# Fitting a nanobody to a helical patch on a PH domain-containing protein

A greasy patch bordered by charges poses a chemical problem: a binder has to cover the hydrocarbon while leaving the charged groups with water or a polar partner. The site here, on a PH domain-containing protein from Eubacteriales, offered helical leucines, valines and isoleucine alongside arginines and acids.

Target sequence: MTKRERDNWIVNIENTAAVIESQLGAAVVEAVFRRYGAHGTGDLRSSDLPDIFSELYAIEADLN

Starting nanobody: QVQLQESGGGLVQAGGSLRLSCAASGSVSRILYSGWYRQAPGKEREFVAAIFRRGITLYADSVKGRFTISRDNAKNTVYLQMNSLKPEDTAVYYCAVIVGGSGNRLYWGQGTQVTVSS

Nothing was measured experimentally, so all structures and binding effects below are computational predictions.

At the start, the nanobody's Tyr33, Phe52 and Ile98 gathered around target Leu24, while its framework residues Phe47 and Leu58 lay further along that helix. Its Arg53 and Arg54 both formed salt bridges with target Asp62.

## 1. Y33D

Tyr33, in CDR1, rested against target Leu24. In the model, Y33D appeared to improve binding, and it was kept.

The pose shifted, putting Asp33 against the like-charged target Asp62. Binder Tyr37 and Asn104 gained hydrogen bonds to the target backbone, and binder Leu58 reached target Arg35. These gains may have outweighed the repulsion and some lost contacts, including that of binder Phe52 with target Leu24.

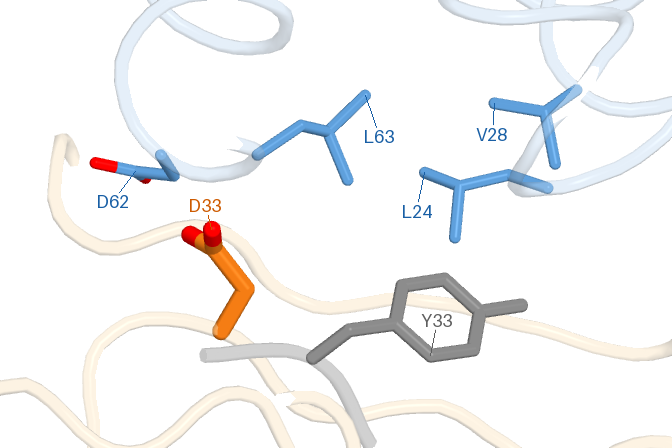
Y33D near target Leu24, Val28, Asp62 and Leu63, with the old side chain gray, the new one orange and target residues blue. The close-ups each come from a single predicted structure, whose polar contacts are dashed; the text counts only contacts that most of the models share.

## 2. F52N

Phe52, in CDR2, leaned on target Ile59. Much weaker binding was computed for F52N. No reliable pose emerged, plausibly because a small amide could not replace the ring's nonpolar surface.

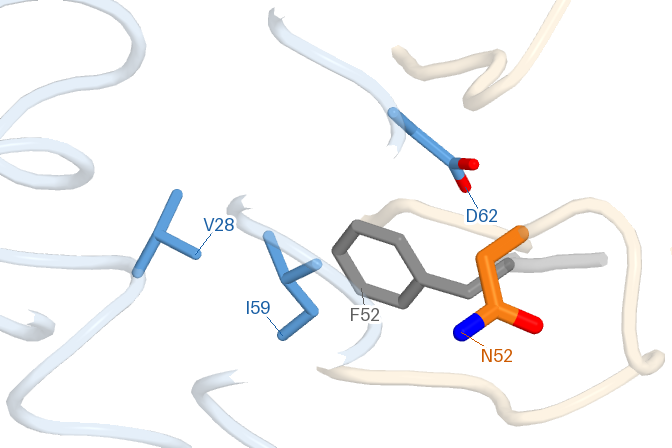
F52N laid onto the earlier pose, near target Val28, Ile59 and Asp62.

## 3. D33N

This mutation removed the binder's negative charge beside target Asp62. Relative to the best design so far, D33N made the predicted interaction far weaker. The nanobody could not be placed with confidence, and the contacts did not explain why easing an apparent repulsion hurt.

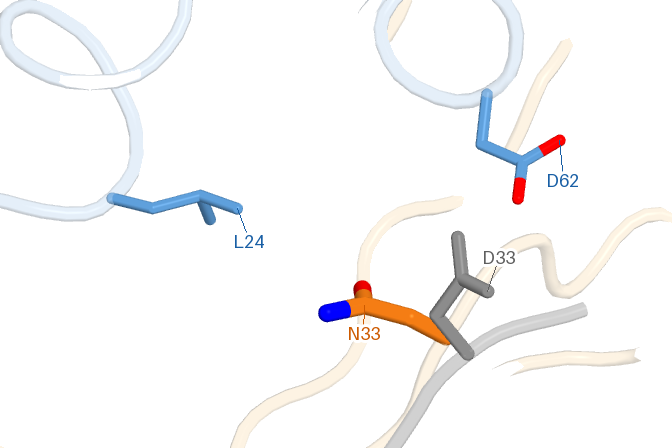
D33N laid onto the earlier pose, near target Leu24 and Asp62.

## 4. I98N

Ile98, in CDR3, only grazed target Asp62 and Leu63. For I98N, predicted affinity declined sharply. The pose became uncertain, suggesting that a nonpolar side chain mattered here, perhaps to support the loop.

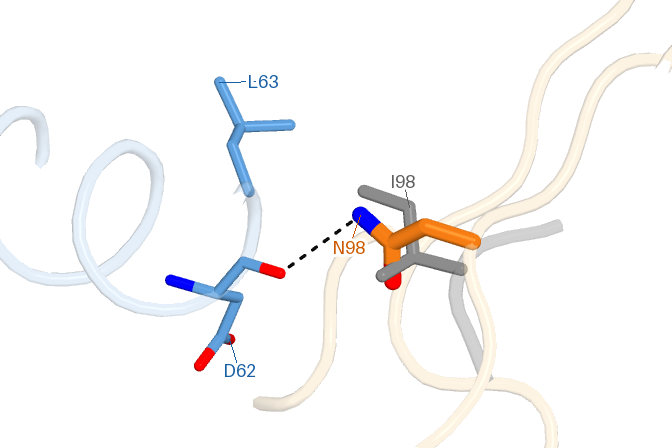
I98N near target Asp62 and Leu63.

## 5. F52Y, R54Y and T57S

In CDR2, Phe52 touched target Ile59, Arg54 now just brushed target Ser54 and Ala58, and Thr57 had no consistent partner. The computed result for the three mutations was a large loss of binding. With no dependable pose, the damage could not be assigned to any one of them.

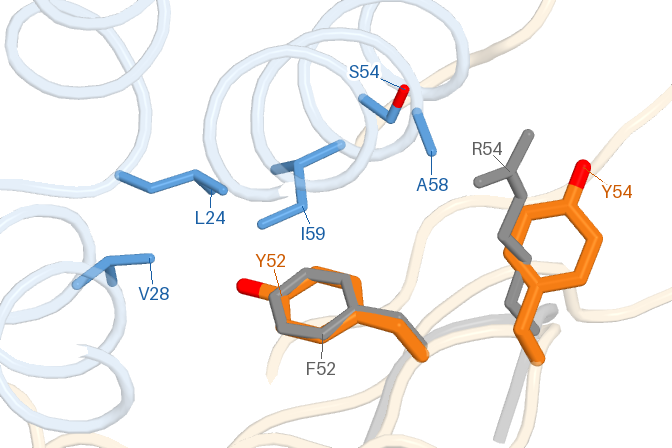
F52Y and R54Y near target Leu24, Val28, Ser54, Ala58 and Ile59.

## 6. R54N

Here binder Arg54, with its faint contact to target Ser54 and Ala58, changed alone. For R54N, predicted affinity fell far below that of the best design so far. No convincing pose was found, a cost those slight contacts did not account for.

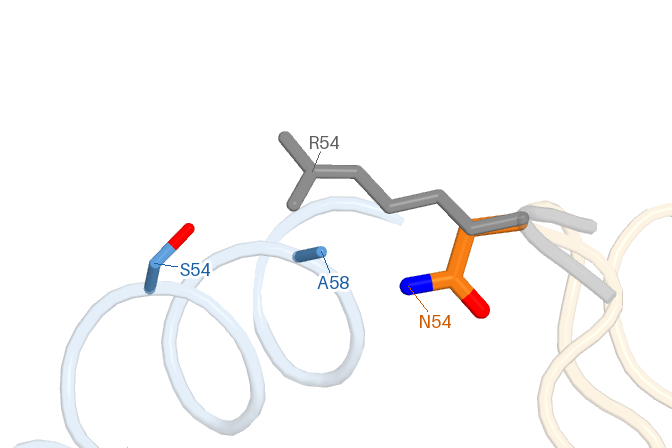
R54N laid onto the earlier pose, near target Ser54 and Ala58.

## 7. R30S, D33F and I56R

On the binder, Arg30 had no regular partner, Asp33 sat against target Asp62, and Ile56 touched target Glu55. Together the mutations appeared to leave modelled binding about the same, and they were not kept.

In a shifted pose, Phe33 met target Leu24, and Arg56 lay on target Ile59 and formed a salt bridge with target Glu55. Ser30 stayed free. Binder Leu32 and Asn104 lost their contacts with target Asp62, possibly cancelling the gains.

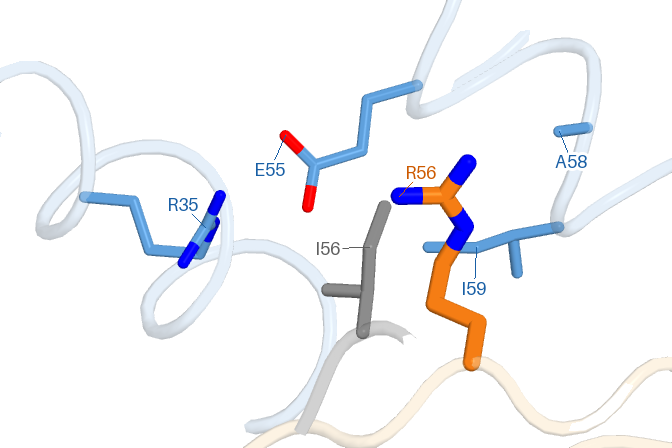
I56R near target Arg35, Glu55, Ala58 and Ile59.

## 8. R54G

R54G removed the binder side chain that skimmed target Ser54 and Ala58. Computed binding was much weaker. Gly54 made no lasting contact, and its backbone freedom may have loosened CDR2.

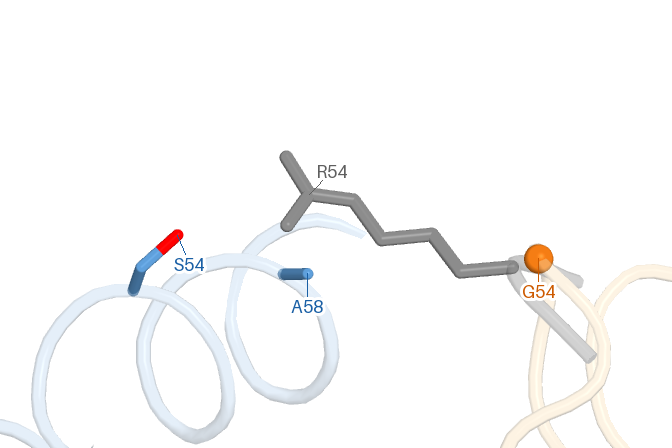
R54G near target Ser54 and Ala58.

## 9. T57K, L58D and L106Q

Binder Leu58 covered target Ala31, Val32 and Arg35, binder Leu106 grazed target Gln23 and Leu24, and Thr57 had no steady partner. These mutations made the predicted interaction far weaker, with no trustworthy pose. A carboxylate on a largely nonpolar surface was a likely cause, although L58D was never tried alone.

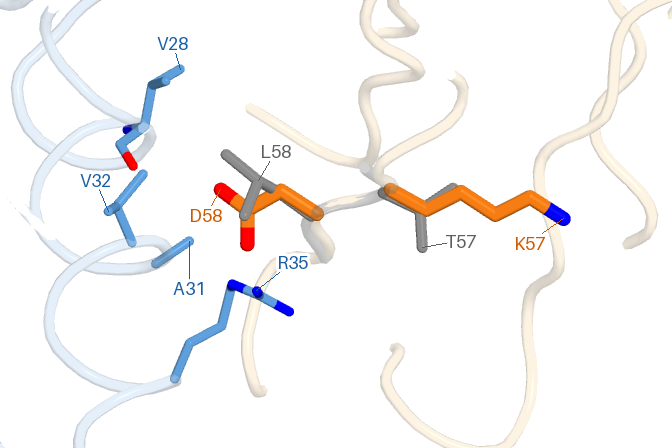
L58D and T57K laid onto the earlier pose, near target Val28, Ala31, Val32 and Arg35.

## 10. R54S

Binder Arg54 still made only glancing contact with target Ser54 and Ala58. For R54S, predicted affinity improved, and the mutation joined Y33D in the best design so far.

The new serine had no persistent target contact, so direct interactions did not explain the gain. Since asparagine and glycine had both fared badly, simply shedding charge or bulk was not enough. Serine may have suited the loop's shape.

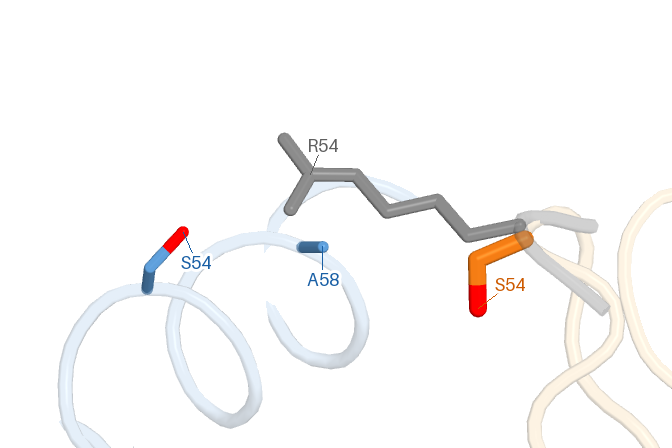
R54S near the target's Ser54 and Ala58.

## 11. D33Y, R53K and I98L

All three binder residues engaged target Asp62: Asp33 sat beside it, Arg53 formed a salt bridge, and Ile98 touched both it and target Leu63. The predicted result was a gain in binding, and all three mutations were kept.

The pose shifted again. The restored Tyr33 covered target Leu24 and Val28, and binder Leu98 and Phe52 also met Leu24. Lys53 lay along target Asp62 and hydrogen-bonded to the backbone of target Asn64. Better burial of Leu24 probably helped, but no single mutation could be credited. Given step 1, tyrosine's value seemed to depend on its neighbours.

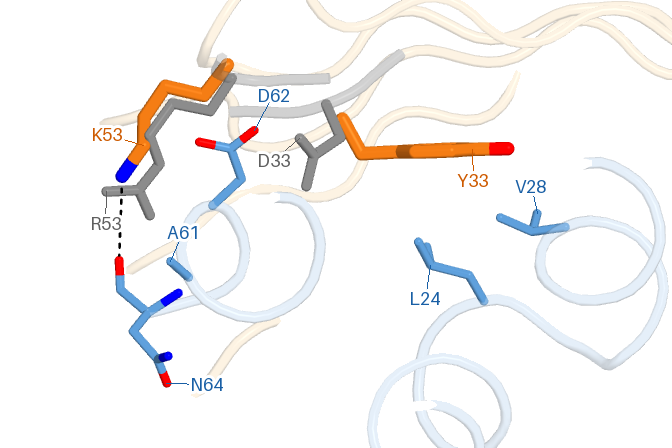
R53K and D33Y, with the old binder laid onto the new pose, near target Leu24, Val28, Ala61, Asp62 and Asn64.

## 12. L98H

Binder Leu98 now rested on target Leu24. For L98H, expected affinity fell steeply.

His98 touched target Leu24 and Leu63 and hydrogen-bonded to target Gln23. However, binder Phe52 and Lys53 came away from target Asp62, and Phe52 also left Leu63. The polar ring apparently made its contacts at the expense of nearby packing.

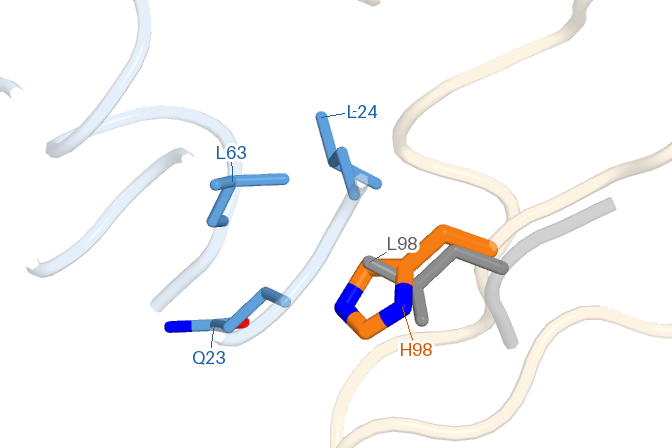
L98H near target Gln23, Leu24 and Leu63.

## 13. F52R, L58H and L98K

Binder Phe52 spanned target Leu24, Ile59, Asp62 and Leu63, Leu58 covered target Ala31 and Val32, and Leu98 touched target Leu24. In the model, the mutations appeared to impair binding severely. No clear pose remained, probably because three hydrophobic anchors had become polar or charged at once.

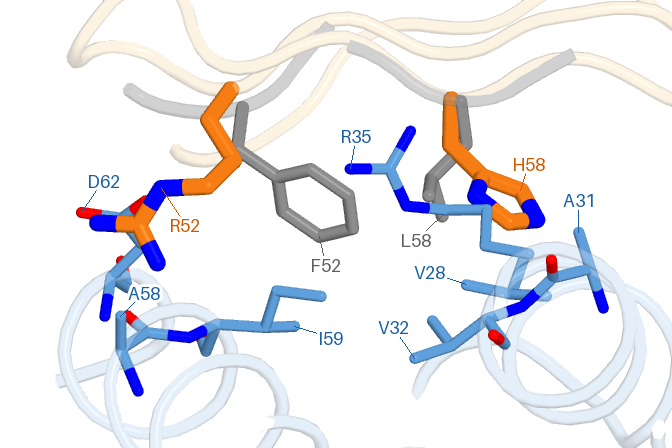
F52R and L58H laid onto the earlier pose, near target Val28, Ala31, Val32, Arg35, Ile59 and Asp62.

## 14. L32Y

Leu32, in CDR1, lay against target Leu63. Far weaker binding was computed for L32Y. The pose was unresolved, so crowding by the larger ring was only a guess.

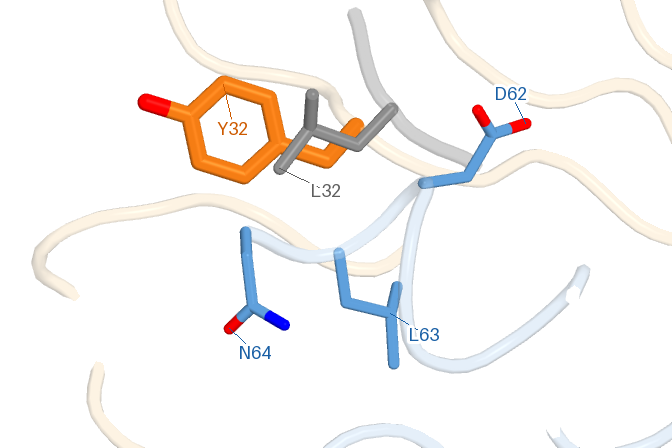
L32Y near target Asp62, Leu63 and Asn64.

## 15. L58F

Binder Leu58 sat on target Ala31 and Val32. Relative to the best design so far, L58F made the predicted interaction much weaker.

Phe58 reached target Val32, Arg35, Glu55 and Ile59, but binder Ile56 lost target Ala58 and Ile59, and binder Lys53 lost its hydrogen bond. The ring seemed to displace its neighbours, suggesting that fit mattered as well as hydrophobicity.

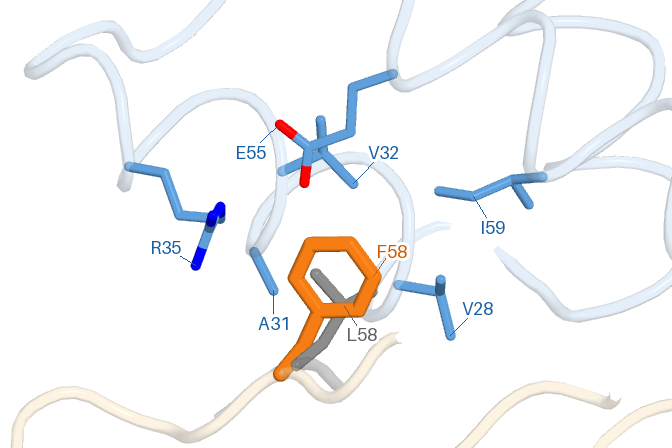
L58F near target Val28, Ala31, Val32, Arg35, Glu55 and Ile59.

## 16. F52V

Binder Phe52 bridged target Leu24, Ile59, Asp62 and Leu63. For F52V, predicted affinity declined greatly. Val52 kept only target Ile59, and binder Lys53 again lost its hydrogen bond. Valine was nonpolar but probably too short to span the patch.

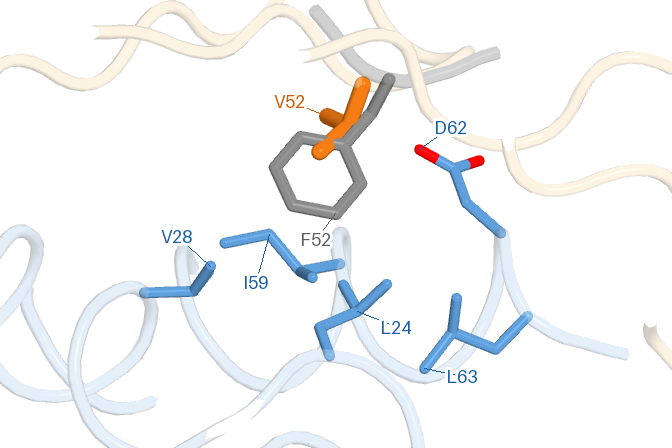
F52V near target Leu24, Val28, Ile59, Asp62 and Leu63.

## 17. S102G

Ser102, in CDR3, had no sustained target contact. For S102G, computed binding was roughly on a par with the best design so far, and serine stayed. Glycine found no partner either, consistent with a position outside the interface.

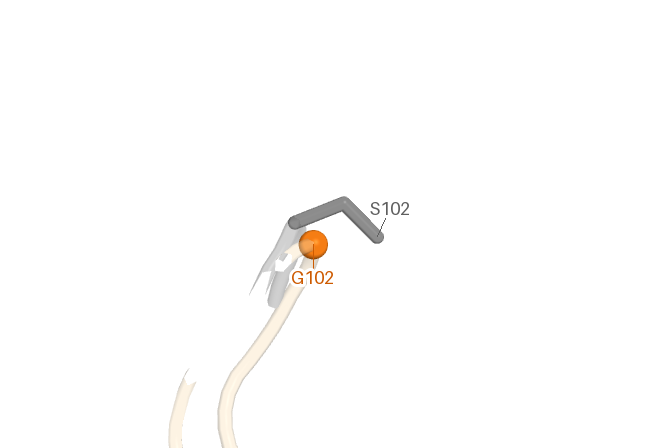
S102G, with no target residue close enough to draw.

## What this target wants from a binder

The best design overall came from step 11. It differed from the start by R53K, R54S and I98L, and was predicted to bind far better.

Final nanobody: QVQLQESGGGLVQAGGSLRLSCAASGSVSRILYSGWYRQAPGKEREFVAAIFKSGITLYADSVKGRFTISRDNAKNTVYLQMNSLKPEDTAVYYCAVLVGGSGNRLYWGQGTQVTVSS

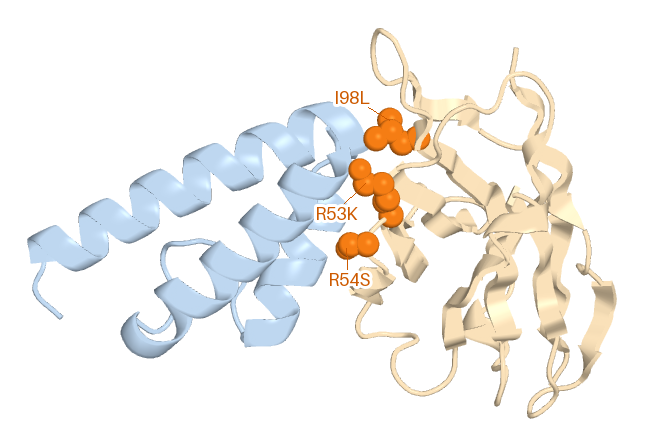
The final complex, with the target pale blue, the binder pale orange and side chains that differ from the start as orange spheres.

The predictions favored closely fitted nonpolar side chains at the centre. Binder Phe52 spanned target Leu24, Ile59 and Leu63, with binder Tyr33 and Leu98 completing the cover over Leu24. Binder Leu32 met target Leu63, while binder Phe47 and Leu58 covered the target helix from Ala27 to Val32. Position 33 depended on context, since aspartate had also served in another pose.

At the rim, the favored design used polar contacts. Binder Arg30 and Lys53 hydrogen-bonded to the backbone of target Asn64, and binder Asn104 to target Gln23 and the Leu63 backbone. Serine fared best of the residues tried at binder position 54, and in the final pose it hydrogen-bonded to target Asp62.

The predictions argued against polar or charged residues at binder positions 52 and 98, and probably 58. They also disfavored shrinking Phe52, placing aromatic rings at 32 or 58, and using asparagine at 33 or 54 or glycine at 54. New contacts tended not to pay when they cost CDR2 its existing fit.